# Designing a nanobody against a phage gp6-like head-tail connector protein

Target, the phage gp6-like head-tail connector protein from Rhodobacterales: MTPYLVVPPATMPVDLAALKAHLRVDGYTDNAQIEALQAGAVAMLDGWGGALGRCILPQTWAIDVTGPGPHLLPFPDASDVAVTAEGGALSSVQRNGALGVSVEVQDASAGQDITITAQYALPDARRPAAEVLIKLIVGNWYENRESVVVGMSVNELPMAANALISALRWFRV

Starting nanobody, numbered sequentially along the chain: EVQLVESGGGLVQAGGSLRLSCVASGITISGDILAWYRQPPGNERDWVATIDGDTILYADSVKGRFTVSRDNAKNTLYLQMNSLEPEDTATYYCWDNRSNIWGQGTLVTVSS

Backbone model:
Amino acid sequence: MTPYLVVPPATMPVDLAALKAHLRVDGYTDNAQIEALQAGAVAMLDGWGGALGRCILPQTWAIDVTGPGPHLLPFPDASDVAVTAEGGALSSVQRNGALGVSVEVQDASAGQDITITAQYALPDARRPAAEVLIKLIVGNWYENRESVVVGMSVNELPMAANALISALRWFRV
Amino acid sequence: EVQLVESGGGLVQAGGSLRLSCVASGITISGDILAWYRQPPGNERDWVATIDGDTILYADSVKGRFTVSRDNAKNTLYLQMNSLEPEDTATYYCWDNRSNIWGQGTLVTVSS
């Protein structure tokens, strides 16, 4: 059961002005390139398939599952959990455990198809670390922007970036 | 020539304090993301702390005991280390993100 994105993040984690200040870039000539580098960094880190195993900015994902559960959610930091089925909304209980966040839908029947939707975001306390991480990645790529490979082949991120990835990463077990 | 030079290392007893300095020359580090790392004898280099403007991040092993600061007028990054433990024994390095330059390190030895 692969999660799918319902509501994407409204913005990028770091303002273009803040990125340009970090890069010591004046003027507008590189704006599109700098924006693309952040988009690449976010794609590498955020959401399903990202290196962090979690979402950075508020965004909504759904999973389609069957029965009352318990159902393990795809990411930590879930809020606004909603469960829907044919016939409307169902009540649910969110539980945090050693294996992550799960949802039980006690009113669901054993064969009933349901959709579990939740908002995910880093806790506010962790957000600054994600912003520093993105600046480090974008800075590294910007300094090497004439490289042939723009898939951001991670020849090696700065050691500080790898440390922040490790500090932020969540492993689904 | 662009250099970062660490100083302030030495021998200290457990529970003691040291202040490390990292002086930059040939570049201005104001506004840069800067970091401290340490390499214990016989081990790999470990992250200690990172500073980006007003945001300061610490490894869990040093949080509450170590404080990072900078003096832009002196082009210098500091690491105040309090309540030192033998496990803090390492060569300490500073790093500047924009230039990707490391210092040569300063040895801190914490005795029991």
């Amino acid at each position: 059961m692969t999660p799918y994105l319902v509501v994407p993040p409204a913005t990028m984690p770091v303002d273009l002005a803040a990125l340009k200040a970090h890069l010591r870039v004046d003027g507008y000539t590189d704006n599109a390139q700098i924006e693309a580098l952040q988009a690449g960094a976010v794609a590498m880190l955020d959401g399903w398939g990202g290196a962090l195993g979690r979402c950075i900015l508020p965004q909504t994902w759904a999973i389609d599952v069957t029965g009352p559960g318990p159902h393990l959610l795809p990411f930590p930091d879930a809020s606004d959990v909603a469960v829907t089925a044919e016939g409307g909304a169902l009540s649910s209980v969110q539980r945090n455990g050693a294996l992550g966040v799960s949802v039980e839908v006690q009113d669901a029947s054993a064969g009933q198809d349901i959709t579990i939707t939740a908002q995910y975001a880093l806790p506010d306390a962790r957000r600054p670390a994600a912003e520093v991480l993105i600046k480090l990645i974008v800075g590294n790529w910007y300094e090497n922007r004439e490289s042939v490979v723009v898939g951001m082949s991670v020849n090696e991120l700065p050691m500080a970036a790898n440390a922040l990835i490790s500090a932020l990463r969540w492993f689904r077990v | 020539e662009v250099q970062l030079v660490e100083s302030g290392g030495g021998l200290v007893q457990a529970g003691g304090s040291l202040r490390l300095s990292c002086v930059a020359s040939g570049i201005t580090i104001s506004g840069d993301i800067l970091a401290w790392y340490r390499q214990p004898p016989g081990n790999e280099r470990d992250w200690v702390a990172t500073i980006d403007g007003d945001t300061i991040l610490y490894a869990d092993s040093v949080k509450g005991r170590f404080t990072v600061s900078r003096d832009n007028a002196k082009n210098t990054l500091y690491l105040q280390m309090n309540s030192l433990e033998p496990e803090d024994t390492a060569t300490y390095y500073c790093w500047d993100n924009r230039s990707n330059i490391w210092g040569q390190g300063t040895l801190v030895t914490v005795s029991s």

All structures and outcomes here are predictions from a structural model and have not been verified by experiment.

## Asp32→Asn + Leu57→Ile + Arg98→Gly

This triple variant was a poorer predicted binder than the starting design. Originally, Asp32 in CDR1 formed a salt bridge with the target's Arg24, and Arg98 in CDR3 lay against that same arginine. Leu57 in CDR2 rested on target Ala129, Val132 and Leu164. The variant could not be placed on the target with confidence. Losing the salt bridge was a plausible cause, but the three mutations could not be separated.

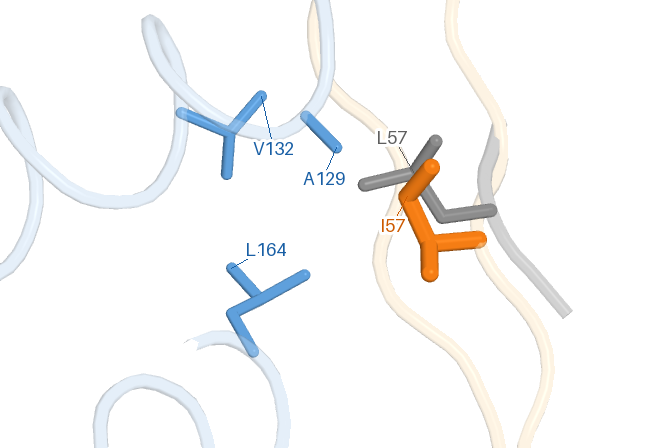
Leu57→Ile beside target Ala129, Val132 and Leu164, with the old side chain in gray, the new one in orange and target residues in blue. Only one of the repeated predictions is pictured each time, with dashes for its possible hydrogen bonds; only those that persist from model to model count as bonds in the text.

## Gly31→Glu

Predicted binding was essentially unchanged with Gly31→Glu. The CDR1 glycine had only grazed the target's Arg24, whereas glutamate lay against it and formed a salt bridge. Meanwhile, the binder's Trp95 lost contact with target Leu136. That loss may have offset the gain, or Arg24, already paired with Asp32, may have had little use for another acid. The starting design remained the incumbent.

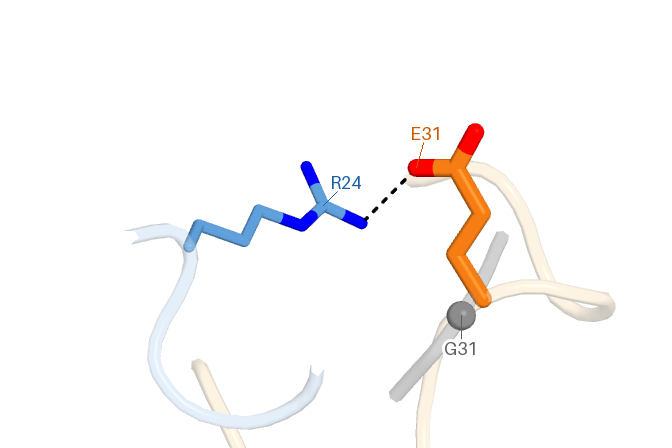
Gly31→Glu next to the target's Arg24.

## Asn97→Thr

With Asn97→Thr, the modelled interface deteriorated. Asn97 in CDR3 had leaned on the target's Leu136, and the threonine variant had no reliable pose. Threonine branches close to the backbone and may have suited this loop poorly, though the contacts did not establish that.

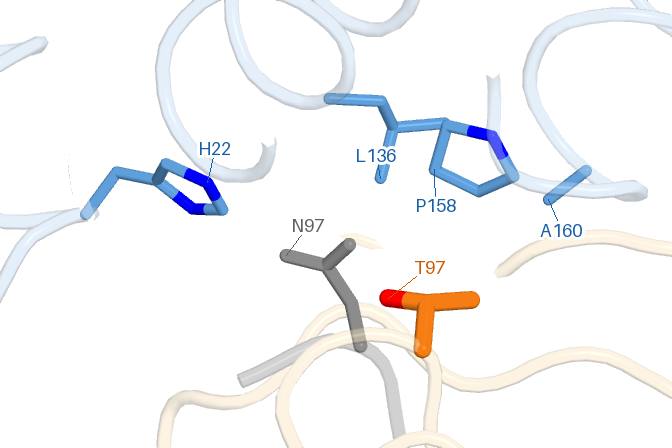
Asn97→Thr near target His22, Leu136, Pro158 and Ala160.

## Asp32→Ser

The Asp32→Ser variant was predicted to bind more weakly. Serine is short and neutral, so it could not replace the salt bridge to the target's Arg24, and no convincing pose emerged. This isolated change suggested that the charge pair helped anchor CDR1.

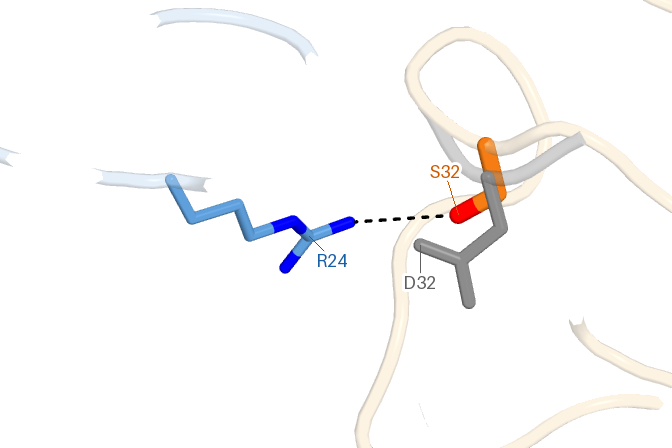
Asp32→Ser beside the target's Arg24.

## Asp52→Ile

Asp52→Ile made the nanobody less likely to bind, by the model. This CDR2 aspartate had touched target Val132 while forming a salt bridge with Lys135. With isoleucine, the binding mode became uncertain. A hydrophobic side chain might have suited the valine, but it probably left the lysine without a partner.

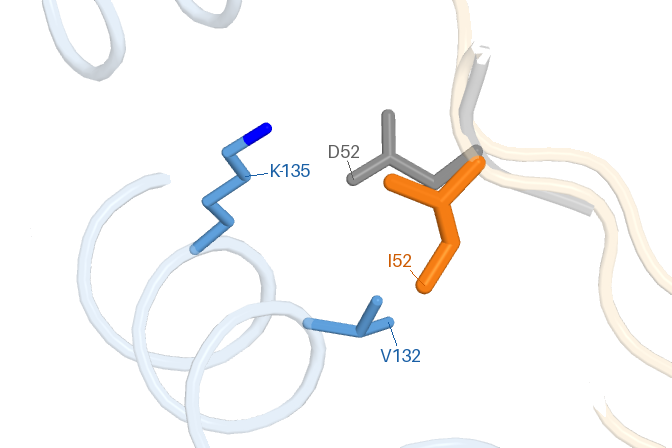
Asp52→Ile near target Val132 and Lys135, with the variant superimposed on the earlier design's pose.

## Ser30→Arg + Gly31→Leu + Thr55→Val

Together, these mutations left predicted binding about where it was. Ser30 had made a backbone hydrogen bond to the target's Arg24. Arg30 made no lasting contact, but Leu31 took up a backbone hydrogen bond to Arg24 and also packed against it, so the interaction apparently just moved along CDR1.

In CDR2, Thr55 had brushed target Pro128 and Val132, while Val55 brushed only the proline. Framework Trp47 gained contact with target Ala167. With no net benefit, the starting design stayed the incumbent.

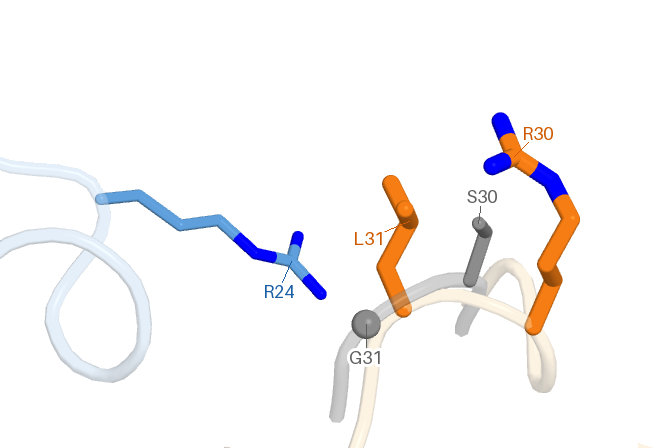
Gly31→Leu and Ser30→Arg around the target's Arg24.

## Arg98→Tyr

The modelled interface improved with Arg98→Tyr. Arg98 had packed against the target's Arg24, bringing like charges together. Tyrosine kept the packing without the positive charge, and an aromatic ring is generally a good neighbor for arginine. Relief of repulsion was the likely explanation. This variant became the incumbent.

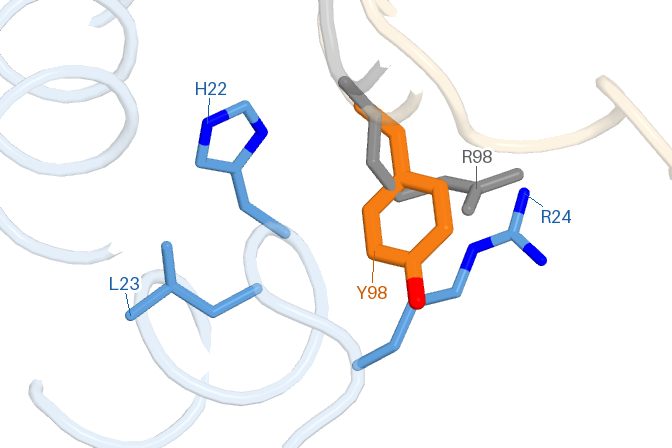
Arg98→Tyr beside target His22, Leu23 and Arg24.

## Thr28→Gln + Ile33→Val + Asn97→Met

Predicted binding was far weaker for this combination. In the incumbent, Thr28 in CDR1 made a backbone hydrogen bond to target Arg24, and nearby Ile33 nestled against His22, Val132, Lys135 and Leu136. Asn97 hydrogen-bonded to target His22 and touched Leu136.

The variant had no trustworthy pose. Valine may have underfilled the space around position 33, and methionine is a poor stand-in for asparagine's amide, but no single mutation could be blamed.

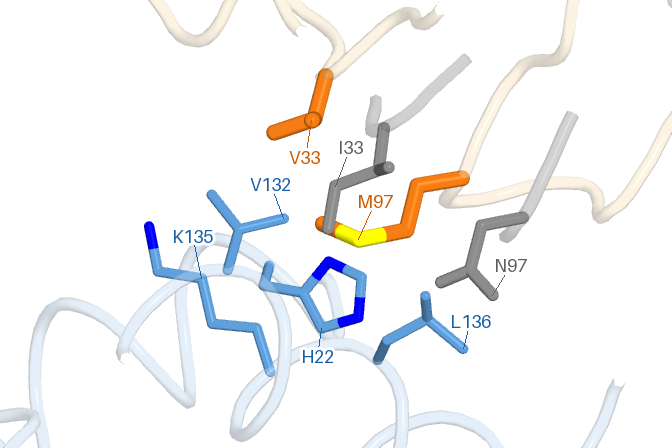
Asn97→Met and Ile33→Val among target His22, Val132, Lys135 and Leu136.

## Asp32→Tyr

Asp32→Tyr produced a much poorer predicted binder. The model could no longer settle on a pose once the acid paired with target Arg24 was gone. Although tyrosine had suited position 98 beside the same arginine, position 32 seemed to need the negative charge: asparagine, serine and tyrosine all lacked it, and all appeared in variants that fared worse.

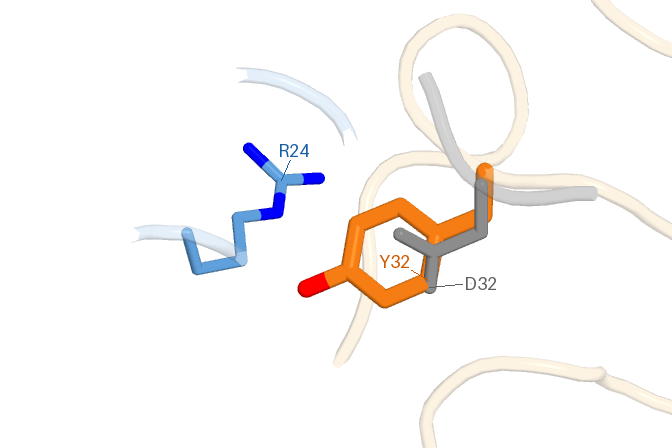
Asp32→Tyr next to the target's Arg24.

## Ile33→Glu

After Ile33→Glu, the modelled interface deteriorated sharply. Isoleucine had fitted among target His22, Val132, Lys135 and Leu136, and the glutamate variant could not be docked convincingly. Despite the nearby lysine, pushing a carboxylate against valine and leucine probably cost both hydrophobic packing and favorable hydration.

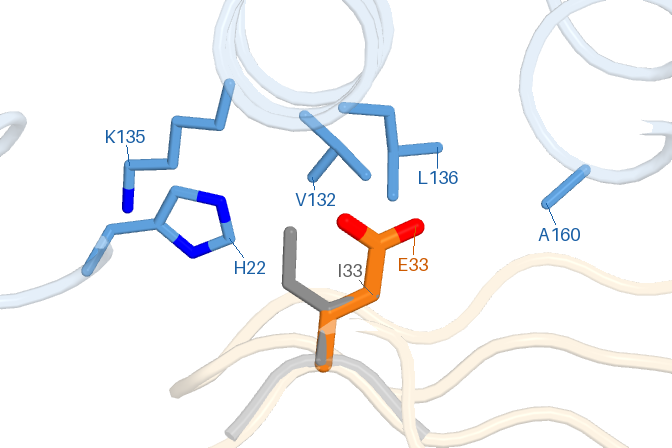
Ile33→Glu, with the variant superimposed on the earlier design's pose, near target His22, Val132, Lys135, Leu136 and Ala160.

## Leu57→Ile

On its own, Leu57→Ile was predicted to bind more tightly. In the incumbent, Leu57 touched target Ala129 and Leu164. Isoleucine kept those contacts and also reached Val132, so its different branching apparently fitted this hydrophobic helical surface better. That also suggested it had not been the culprit in the first variant. It joined Tyr98 in the new incumbent.

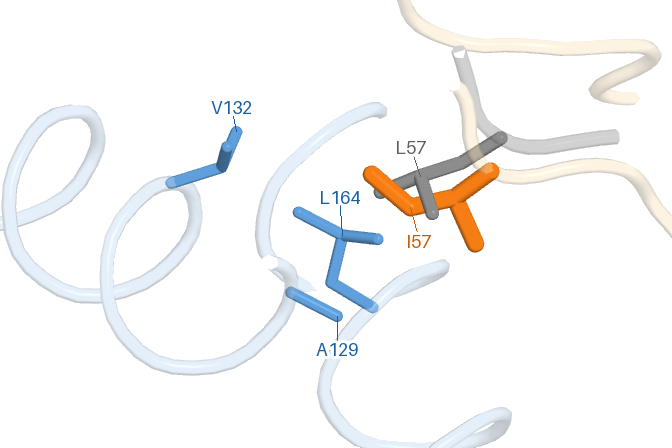
Leu57→Ile against target Ala129, Val132 and Leu164.

## Trp95→Tyr

The Trp95→Tyr variant was far less likely to bind, by the model. Trp95 in CDR3 had rested on the target's Ala160, but tyrosine found no steady contact. Framework Arg45 also lost its packing against target Met159. With the rest of this loop unchanged, the smaller ring seemingly could not reach the surface.

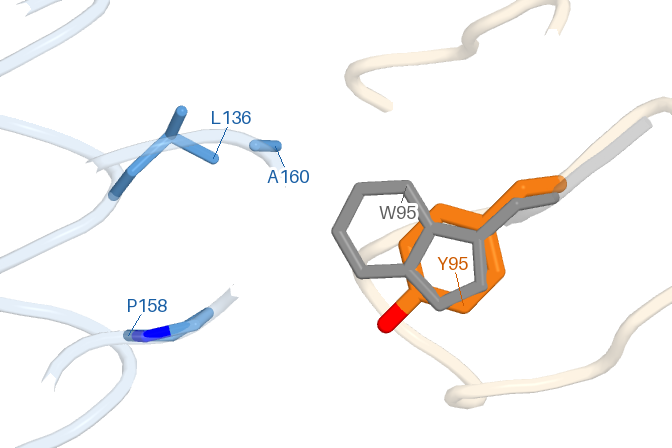
Trp95→Tyr near target Leu136, Pro158 and Ala160.

## Thr28→Asp

Thr28→Asp made no appreciable difference to predicted binding. Both residues made the backbone hydrogen bond to the target's Arg24, and aspartate added no salt bridge. A contact made through the main chain would be expected to tolerate such a swap. The incumbent kept Thr28.

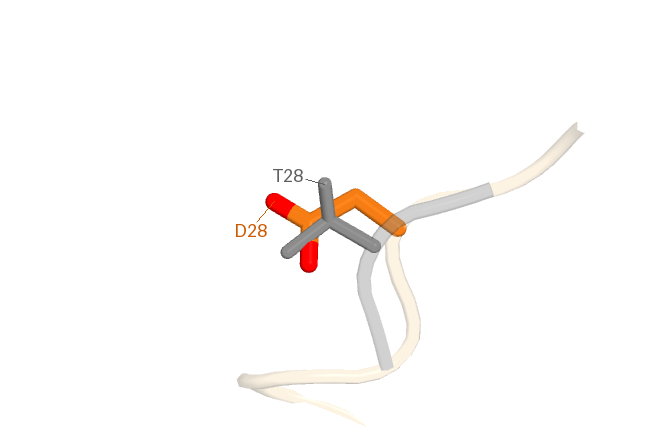
Thr28→Asp, with no target residue close enough to be drawn.

## Trp95→Tyr + Asn97→Gly + Ser99→Gly

These three CDR3 mutations gave a better predicted binder. Tyr95 now packed against both Leu136 and Ala160 of the target, where tryptophan had reached only Ala160. Gly97 merely grazed target His22 and Leu136, giving up asparagine's packing on the leucine. Position 99 had no steady contact before or after.

The framework contacts shifted too. Tyr37 traded target Met159 for packing on Ala160 and Ala163, and Trp47 gained Ala167. Elsewhere, Ile33 lost target Leu136 and Thr55 lost Val132.

Since Trp95→Tyr alone had fared badly, its surroundings evidently mattered. The glycines may have supplied room or flexibility for the ring to settle, although neither was tested alone. All three mutations were carried into the incumbent.

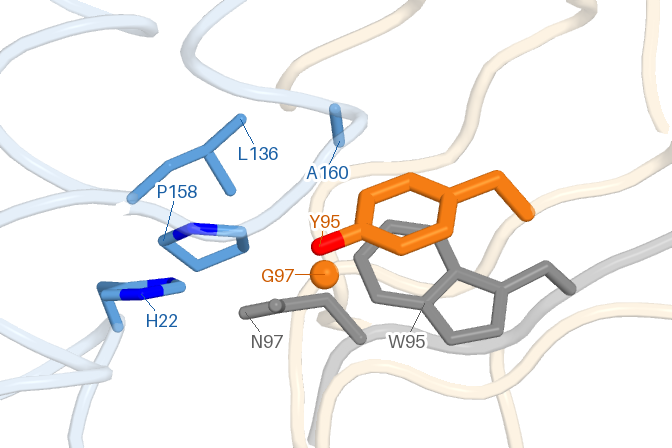
Trp95→Tyr and Asn97→Gly near target His22, Leu136, Pro158 and Ala160.

## Tyr95→Phe + Gly97→Ser + Tyr98→Glu

This variant was predicted to bind much more weakly. Phe95 lost target Leu136 and only skimmed Ala160, while Ser97 lightly touched both. Glu98 gave up tyrosine's packing on target Arg24 and, instead of forming a salt bridge there, packed against and hydrogen-bonded to His22.

Ile33, Tyr37 and Ile57 picked up target Leu136, Met159 and Leu164, respectively. However, Tyr37 lost Ala163, Thr50 lost Val132, and framework Asp60 lost its salt bridge to target Arg126. The interface seemed to have shifted as a whole, and the damage could not be assigned to one mutation.

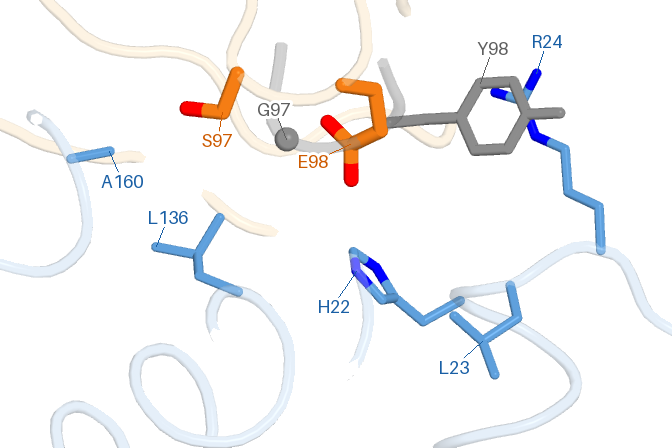
Tyr98→Glu and Gly97→Ser near target His22, Leu23, Arg24, Leu136 and Ala160.

## The final design

The best design carried Leu57→Ile + Trp95→Tyr + Asn97→Gly + Arg98→Tyr + Ser99→Gly. It was a far better predicted binder than the start, with a confidently modelled interface.

Final sequence: EVQLVESGGGLVQAGGSLRLSCVASGITISGDILAWYRQPPGNERDWVATIDGDTIIYADSVKGRFTVSRDNAKNTLYLQMNSLEPEDTATYYCYDGYGNIWGQGTLVTVSS

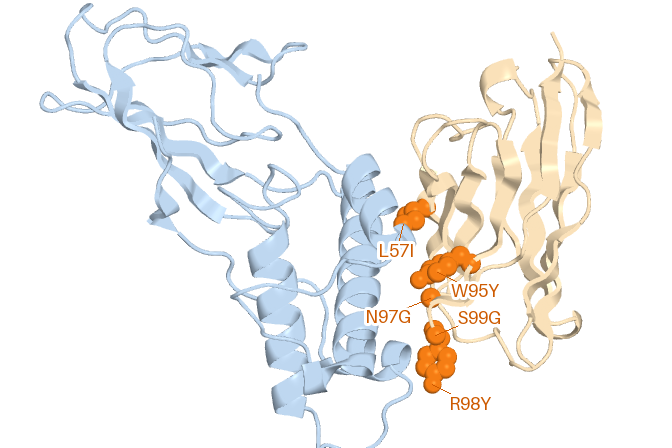
The final complex, with the target in pale blue, the binder in pale orange and side chains that differ from the start as orange spheres.

## What this target wants from a binder

The predictions favored acids at binder positions 32 and 52, paired with target Arg24 and Lys135. Asp60 also paired with target Arg126, though it was never mutated. Beside Arg24, tyrosine at 98 was preferred over arginine, while extra acids at 28 or 31 brought no gain.

On the target's helices, the model favored hydrophobic side chains: Ile33 against His22, Val132 and Lys135, and Ile57, which finally rested on Pro128 and Ala129. Framework Tyr37, Arg45, Trp47 and Trp102, all left unmutated, covered target Met159, Ala160, Ala163, Leu164 and Ala167 between them. Position 95 suited an aromatic ring that reached target Leu136 and Ala160, with tyrosine favored only alongside Gly97 and Gly99.

The predictions argued against neutralizing Asp32 or Asp52, placing an acid at 33, putting threonine at 97, or shrinking Trp95 without adjusting its loop.